The target is peptide deformylase from Faecalibaculum, an enzyme that removes the formyl group from newly made proteins. Its binding site comprises a pocket lined by helix, strand and loop residues, together with a neighbouring, largely hydrophobic surface.

Target sequence: MIRPICKDREVLQTPSRKAVKKDLRLARDLKDTLAAHPGCVGLAADMIGENVQMLAAEMMGVPVVMVNPVILMKKDPYVTEERCLSHDHTSTVTRYGVIEVEYRDDRWNRHRSRLEGLPAQIVQHEMDHFEGKLV

Starting minibinder, 91 residues: QFNLEDYNGVFNSEEFREFLRRFRRRYPRSFRFLFPRLLSSRVIGFERVEDDGDIFYIIFFENGAIFILSVRRREWAFIFPDGRVRRRRAR

Predicted structure:
């Protein structure tokens, strides 16, 4: 189901809780909502009103869901500017060009992946949402 | 929510993204080999080359790897950064 984009600052500034297996019911809504916004390639669950550590991304044309992601390694820092539908300003952030991330997929299976470039930036941006950062 | 336009990467082309969508649809098993490499090394170039009645699609990776698809033969080759070559039927 396509969900409305949440613009409630109180929700967006609330840290997200770790997901449990039953929270996988949100994975379709995240993917559907992401797919409904051309030019958007990442979406955290708080943007659909759910403060749960879950993100969806379009990675090289593939819809991917990451649940409870944890960055295990990061390197190659750079500064960049990012925008989000949730607010009307650009954010200046530090991102890492290479990360290693551990997460569960939308079937609750564990993965560990090395990400570089665009995939790495998407995941880092959406993980800032889990901390209630307005990025 | 992340916007694709905010990515300042070396390469981000609509032609490449369309190729990936078509490749994944047509050759899902081969895409299973390619996809992790697309995530773990930046793409720095993408070419479509016509030669002797065949069409080749070539992906250049920053780490020196190269992926080559022959459309007519339905075969691909992956040249690793160390020079090893893997060849497979596209499926």
């Amino acid at each position: 189901m396509i969900r409305p984009i949440c613009k409630d600052r109180e929700v967006l500034q609330t840290p997200s809780r770790k997901a449990v297996k039953k929270d996988l019911r949100l994975a379709r809504d995240l993917k559907d909502t992401l797919a409904a916004h051309p030019g958007c390639v990442g979406l955290a669950a708080d943007m659909i009103g759910e403060n749960v550590q879950m993100l969806a991304a379009e990675m090289m044309g593939v819809p991917v869901v990451m649940v409870n992601p944890v960055i295990l390694m990061k390197k190659d820092p750079y500064v960049t500017e990012e925008r989000c539908l949730s607010h009307d300003h650009t954010s200046t952030v530090t991102r890492y060009g290479v990360i290693e991330v551990e997460y569960r997929d939308d079937r609750w299976n564990r993965h560990r992946s090395r990400l570089e470039g665009l995939p790495a930036q998407i995941v880092q941006h959406e993980m800032d949402h889990f901390e209630g950062k307005l990025v | 929510q992340f916007n694709l336009e905010d990515y300042n990467g070396v390469f981000n082309s609509e032609e490449f993204r369309e190729f990936l969508r078509r490749f994944r649809r047509r050759y899902p098993r081969s895409f299973r080999f390619l996809f992790p490499r697309l995530l773990s090394s930046r793409v720095i170039g993408f070419e479509r080359v016509e030669d002797d009645g065949d069409i080749f699609y070539i992906i250049f990776f920053e780490n020196g790897a190269i992926f080559i698809l022959s459309v007519r033969r339905r075969e691909w080759a992956f040249i690793f950064p160390d020079g090893r070559v893997r060849r497979r039927r596209a499926r």

All structures and binding outcomes here come from computation, not experiment.

The binder's N-terminal loop occupies the pocket, with Gln1 against target Cys40, Leu43, Met47 and Leu85, and Phe2 against target Val41, Ile122 and His125. Its second helix lies across target Met59, Met60 and Val62. Each variant is built on the best design so far, called the template, which is initially the starting sequence.

With Q1V and R24S in place, the target is predicted to be engaged less well than by the template. Valine cannot reproduce the side-chain hydrogen bond from binder Gln1 to the target Leu85 backbone, and serine shortens a first-helix residue that rests on target Val62. No reliable pose emerges, and either mutation could be responsible.

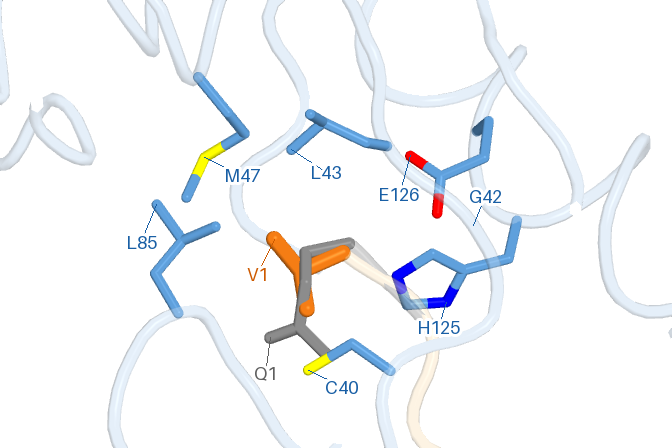
Q1V near target Cys40, Leu43, Met47 and Leu85, with the old side chain gray, the new one orange and target residues blue. Each close-up shows one of several predicted models, with close polar atoms joined by dashes; a bond that most other predictions lack is treated as absent in the text.

The binder with N3Y and L38V roughly matches the template in predicted binding and is not retained. Binder Tyr3 lies against target Arg83 instead of hydrogen bonding to its backbone, while Val38, in the second helix, still reaches target Met60. The exchanges appear to balance.

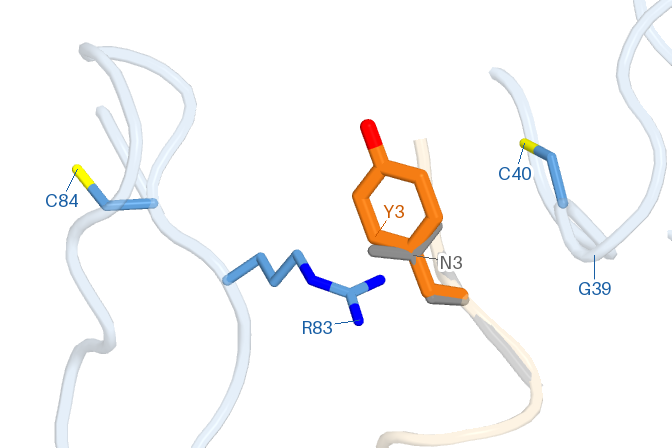
N3Y beside target Cys40, Arg83 and Cys84.

With F2H, affinity for the target will probably decrease sharply. Binder Phe2 sits among target Val41, Glu82, Gln121, Ile122 and His125, whereas the histidine variant cannot be placed with confidence. A smaller, more polar ring presumably suits the nonpolar walls of this pocket poorly.

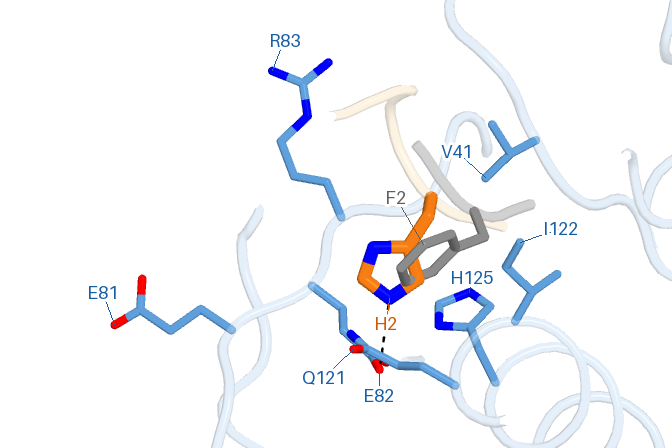
F2H among target Val41, Gln121, Ile122 and His125.

The L20M and F35W variant's modelled binding far outperforms the template's. In the binder's first helix, Met20 settles against target Met60, which leucine only grazes. In the second, Trp35 keeps the contacts with target Met59 and Val62 and adds Met60. Binder Phe16 and Arg17 also reach that methionine, and Arg17 forms a salt bridge with target Glu58. Fuller coverage of the hydrophobic surface plausibly explains the gain, and both mutations enter the template.

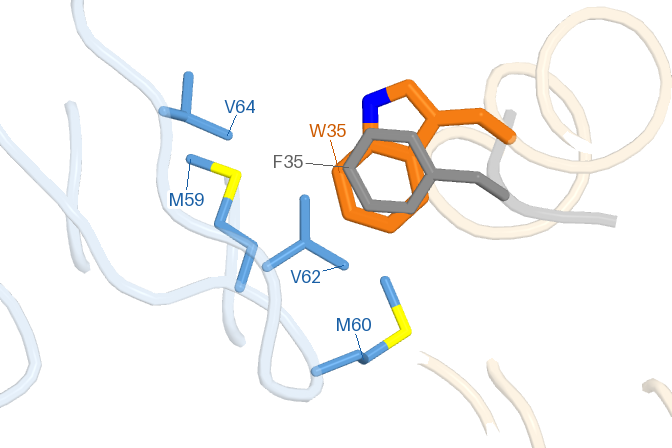
F35W against target Met59, Met60, Val62 and Val64.

The M20Y and W35F variant is classified, by prediction, as strongly affinity-reducing. It alters both newly installed contacts with target Met60 and has no dependable pose. Phe35 permits a pose in the starting design, so the rigid, bulky Tyr20 may add to any cost of losing tryptophan.

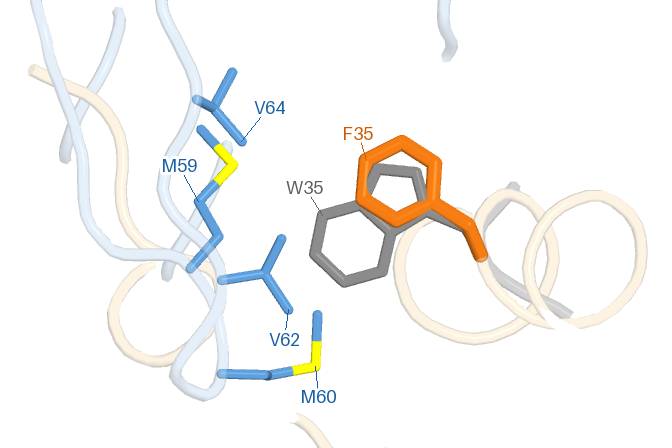
W35F, laid onto the earlier design's pose, with target Met59, Met60 and Val62.

When L4I and L39M are tried, binding drops steeply, per the model. In the template, binder Leu4 touches target Val41 and Leu118, and binder Leu39 touches target Leu115 and Pro119; both also make backbone hydrogen bonds to the target. The replacements remain hydrophobic, suggesting that shape matters at one or both positions, but the resulting complex is too uncertain to say which.

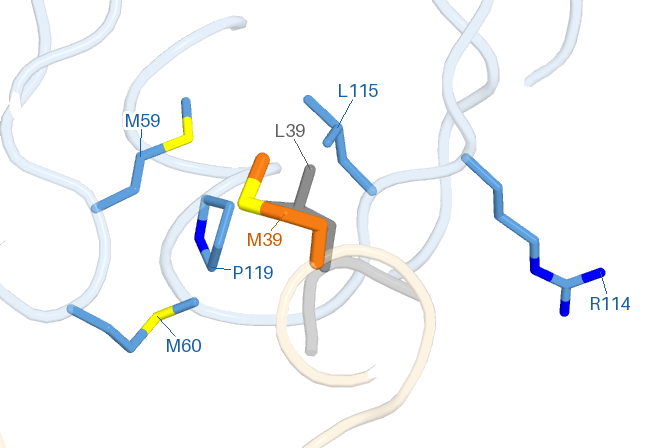
L39M near target Met59, Leu115 and Pro119.

With Q1M and W35Q in place, predicted engagement is far poorer than the template's. Methionine removes the amide of binder Gln1, while glutamine puts a polar group where binder Trp35 covers target Met59, Met60 and Val62. Lost hydrophobic cover is a reasonable explanation, although no trustworthy pose is available to support it.

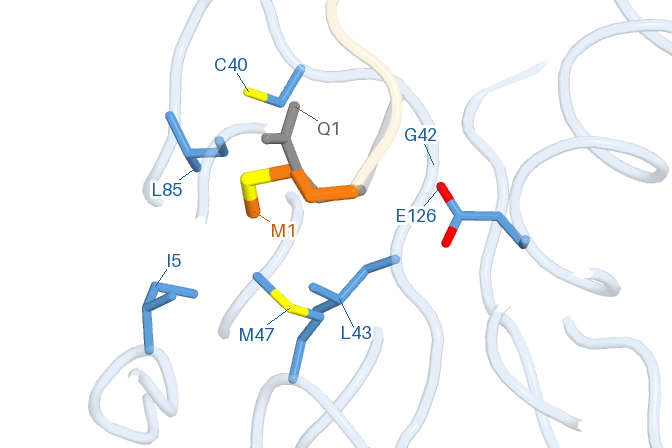
Q1M among target Cys40, Leu43, Met47 and Leu85.

The binder with Q1I is expected to bind about as well as the template. Ile1 loses the interactions with target Leu85 but still contacts target Cys40, Leu43 and Met47, and its backbone still bonds to target His125, Glu126 and His129. The amide therefore seems dispensable, although the template keeps Gln1.

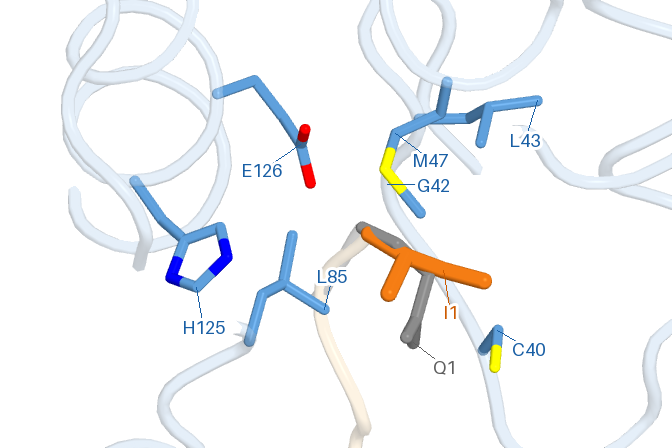
Q1I with target Cys40, Leu43, Met47 and His125.

Given F16I and R17Q, affinity will probably decrease. In the binder's first helix, Ile16 only skims target Met60, and Gln17 trades the salt bridge with target Glu58 for hydrogen bonds to the backbone of target Met60 and Gly61. These bonds apparently do not compensate for the lost packing and charge pairing.

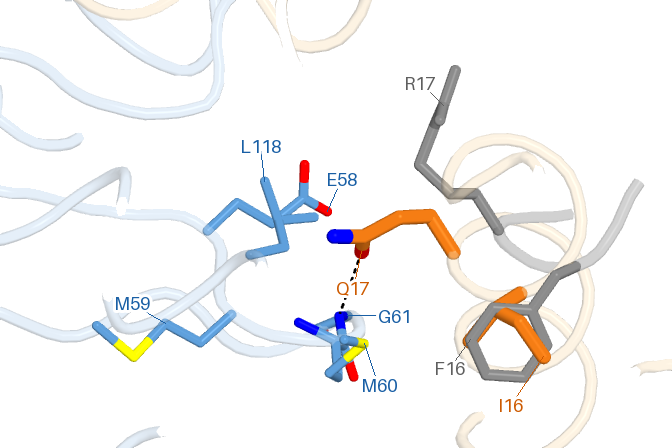
F16I and R17Q near target Glu58, Met60 and Gly61, with the old binder laid onto the new pose.

The D6K and L39Q variant's computed binding falls far short of the template's. Lysine reverses the charge of binder Asp6, which pairs with target Arg83, and glutamine brings polarity to the contact with target Leu115 and Pro119. Either could be damaging, and the variant finds no well-defined pose.

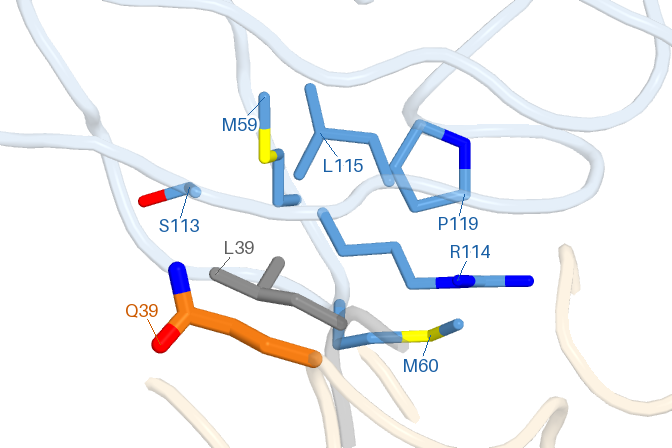
L39Q near target Met59, Leu115 and Pro119.

The prediction classes D6P with F16V as strongly affinity-reducing. Binder Pro6 makes no lasting target contact, giving up aspartate's salt bridge and hydrogen bond with target Arg83. Binder Asn3 also loses its bond to that arginine. Since binder Val16 still touches target Met60, the loop change is the likelier cause.

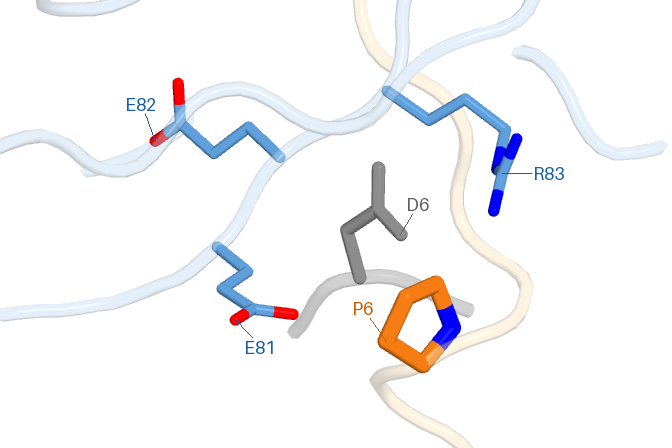
D6P beside target Glu81, Glu82 and Arg83.

When N3H and S40N are tried, modelled binding drops. Binder His3 lies against target Cys40, Arg83 and Leu85 but lacks asparagine's bond to the Arg83 backbone. In the second helix, Asn40 makes only glancing contact with target Arg114, where serine sits closely. Either loss may contribute.

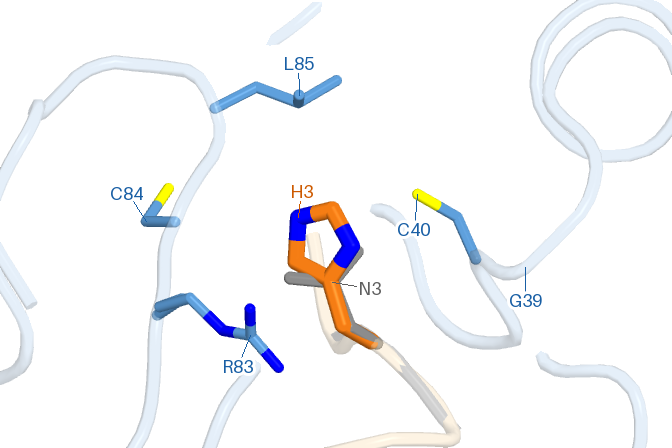
N3H near target Cys40, Arg83 and Leu85.

With Q1D and W35L in place, the target is expected to be engaged far less well than by the template. Binder Asp1 would bring negative charge near target Glu126, and binder Leu35 offers the target methionines less surface than tryptophan. Both explanations are tentative because the variant's placement is unresolved.

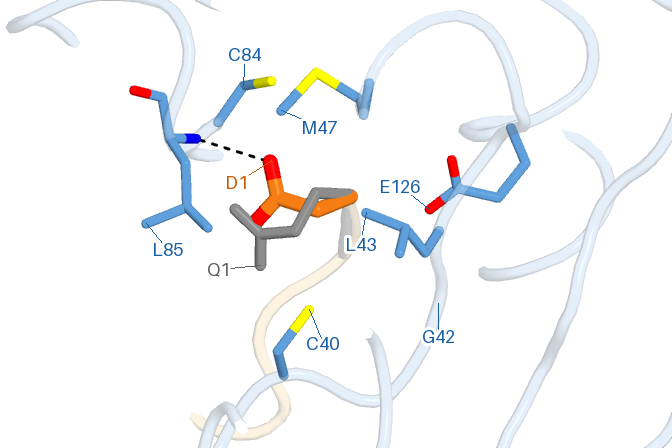
Q1D among target Cys40, Leu43, Leu85 and Glu126.

The binder with R42E is predicted to outbind the template. This loop residue, just beyond the second helix, rests on target Gly117 both before and after mutation, so the contacts do not explain the gain. A longer-range electrostatic effect on this arginine-rich binder is possible. Glu42 joins the template.

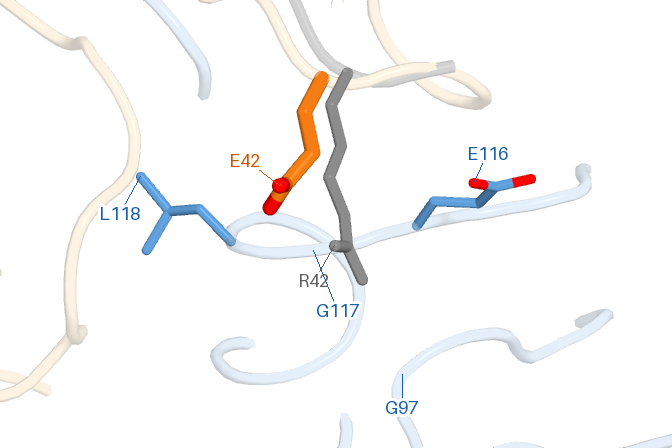
R42E beside target Glu116, Gly117 and Leu118.

With F11Y and M20L, affinity will probably increase. Binder Phe11, in a loop, has no persistent target contact, but Tyr11 lies against target Met60 and Leu118 and hydrogen bonds to target Glu58 and the Gly61 backbone. Binder Leu20 largely withdraws from target Met60. The new hydroxyl plausibly holds the ring in place and outweighs that loss, and both mutations are carried forward.

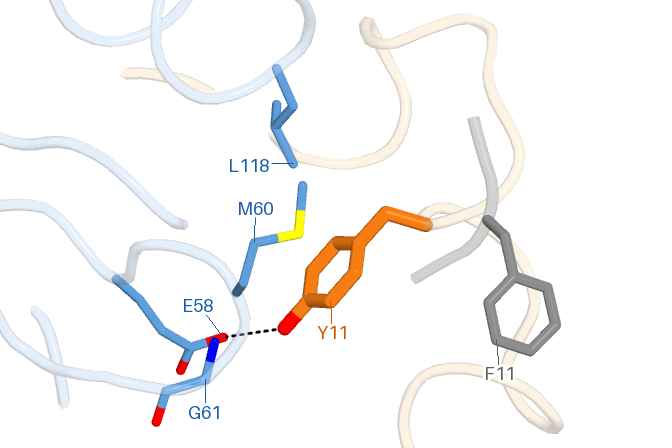
F11Y with target Glu58, Met60, Gly61 and Leu118.

The G9N and E42W variant greatly underperforms the template in predicted binding. Binder Gly9 makes no stable target contact but may allow a loop conformation that asparagine disfavors. Tryptophan adds considerable bulk where binder Glu42 meets target Glu116 and Gly117. Without a credible pose, neither explanation can be preferred.

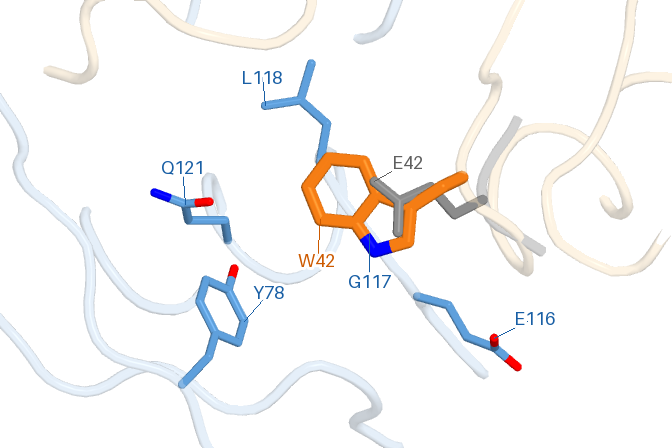
E42W near target Tyr78, Glu116 and Gly117.

The computed classification of Y11F with S41K is strongly affinity-reducing. Without its hydroxyl, binder residue 11 loses both the hydrogen bonds to target Glu58 and Gly61 and the ring contacts with target Met60 and Leu118. Binder residue 41 only brushes target Glu116 in either form. This points toward the tyrosine, although a contribution from lysine is not excluded.

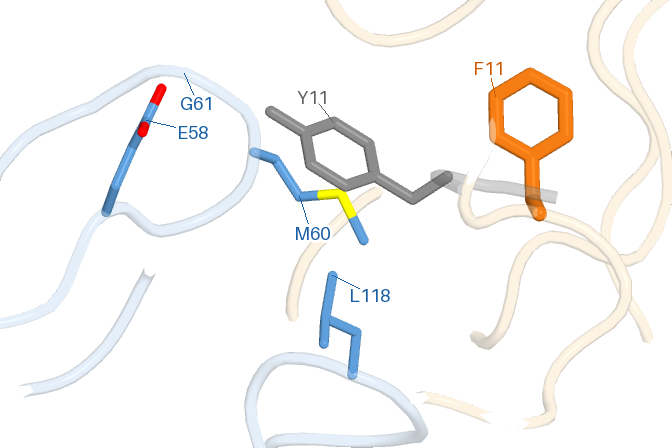
Y11F with target Glu58, Met60, Gly61 and Leu118.

When F2L is tried, binding drops sharply, per the model. Leucine is hydrophobic but lacks the broad, flat ring that binder Phe2 inserts among target Val41, Leu118, Ile122 and His125, and no convincing pose results. Together with F2H, this suggests that the pocket requires both size and nonpolar character.

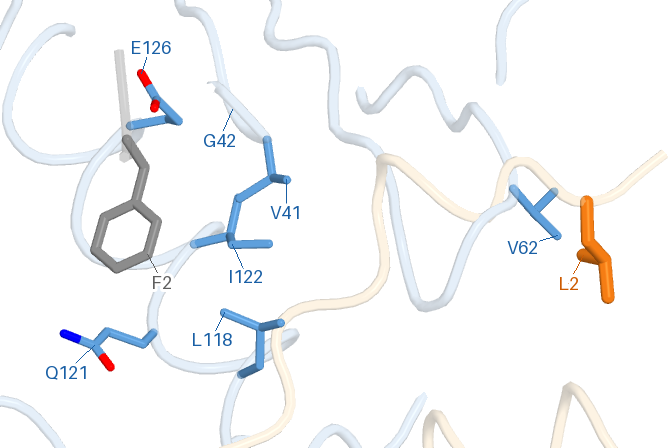
F2L, laid onto the earlier design's pose, with target Val41, Leu118 and Ile122.

The best design overall carries F11Y, F35W and R42E. Its interface is confidently modelled, and it is predicted to bind far better than the starting design.

Final sequence: QFNLEDYNGVYNSEEFREFLRRFRRRYPRSFRFLWPRLLSSEVIGFERVEDDGDIFYIIFFENGAIFILSVRRREWAFIFPDGRVRRRRAR

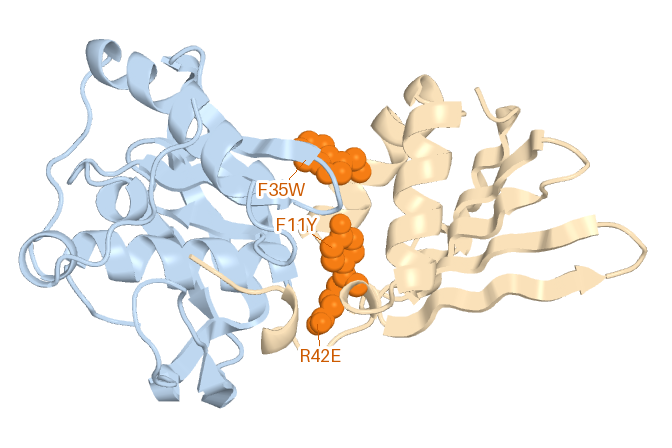
The final complex, with the target pale blue, the binder pale orange and the side chains introduced by F11Y, F35W and R42E as orange spheres.

The predictions favor a binder whose N-terminal loop fills the pocket and hydrogen bonds to it through the backbone. Binder position 1 accepts glutamine or isoleucine, whereas position 2 prefers phenylalanine, with histidine and leucine both costly. Just past the second helix, glutamate is favored over arginine at position 42.

The remaining preferences rest on paired mutations and are less certain. They favor binder Asp6 opposite target Arg83, binder Tyr11 linking target Glu58 with the hydrophobic surface, and a large aromatic, Trp35, over target Met59, Val62 and Val64. Leucine is best kept at binder positions 4 and 39. Changes to avoid in the binder include lysine or proline at position 6, loss of the hydroxyl at 11, smaller or polar residues at 35, a polar residue at 39 and tryptophan at 42.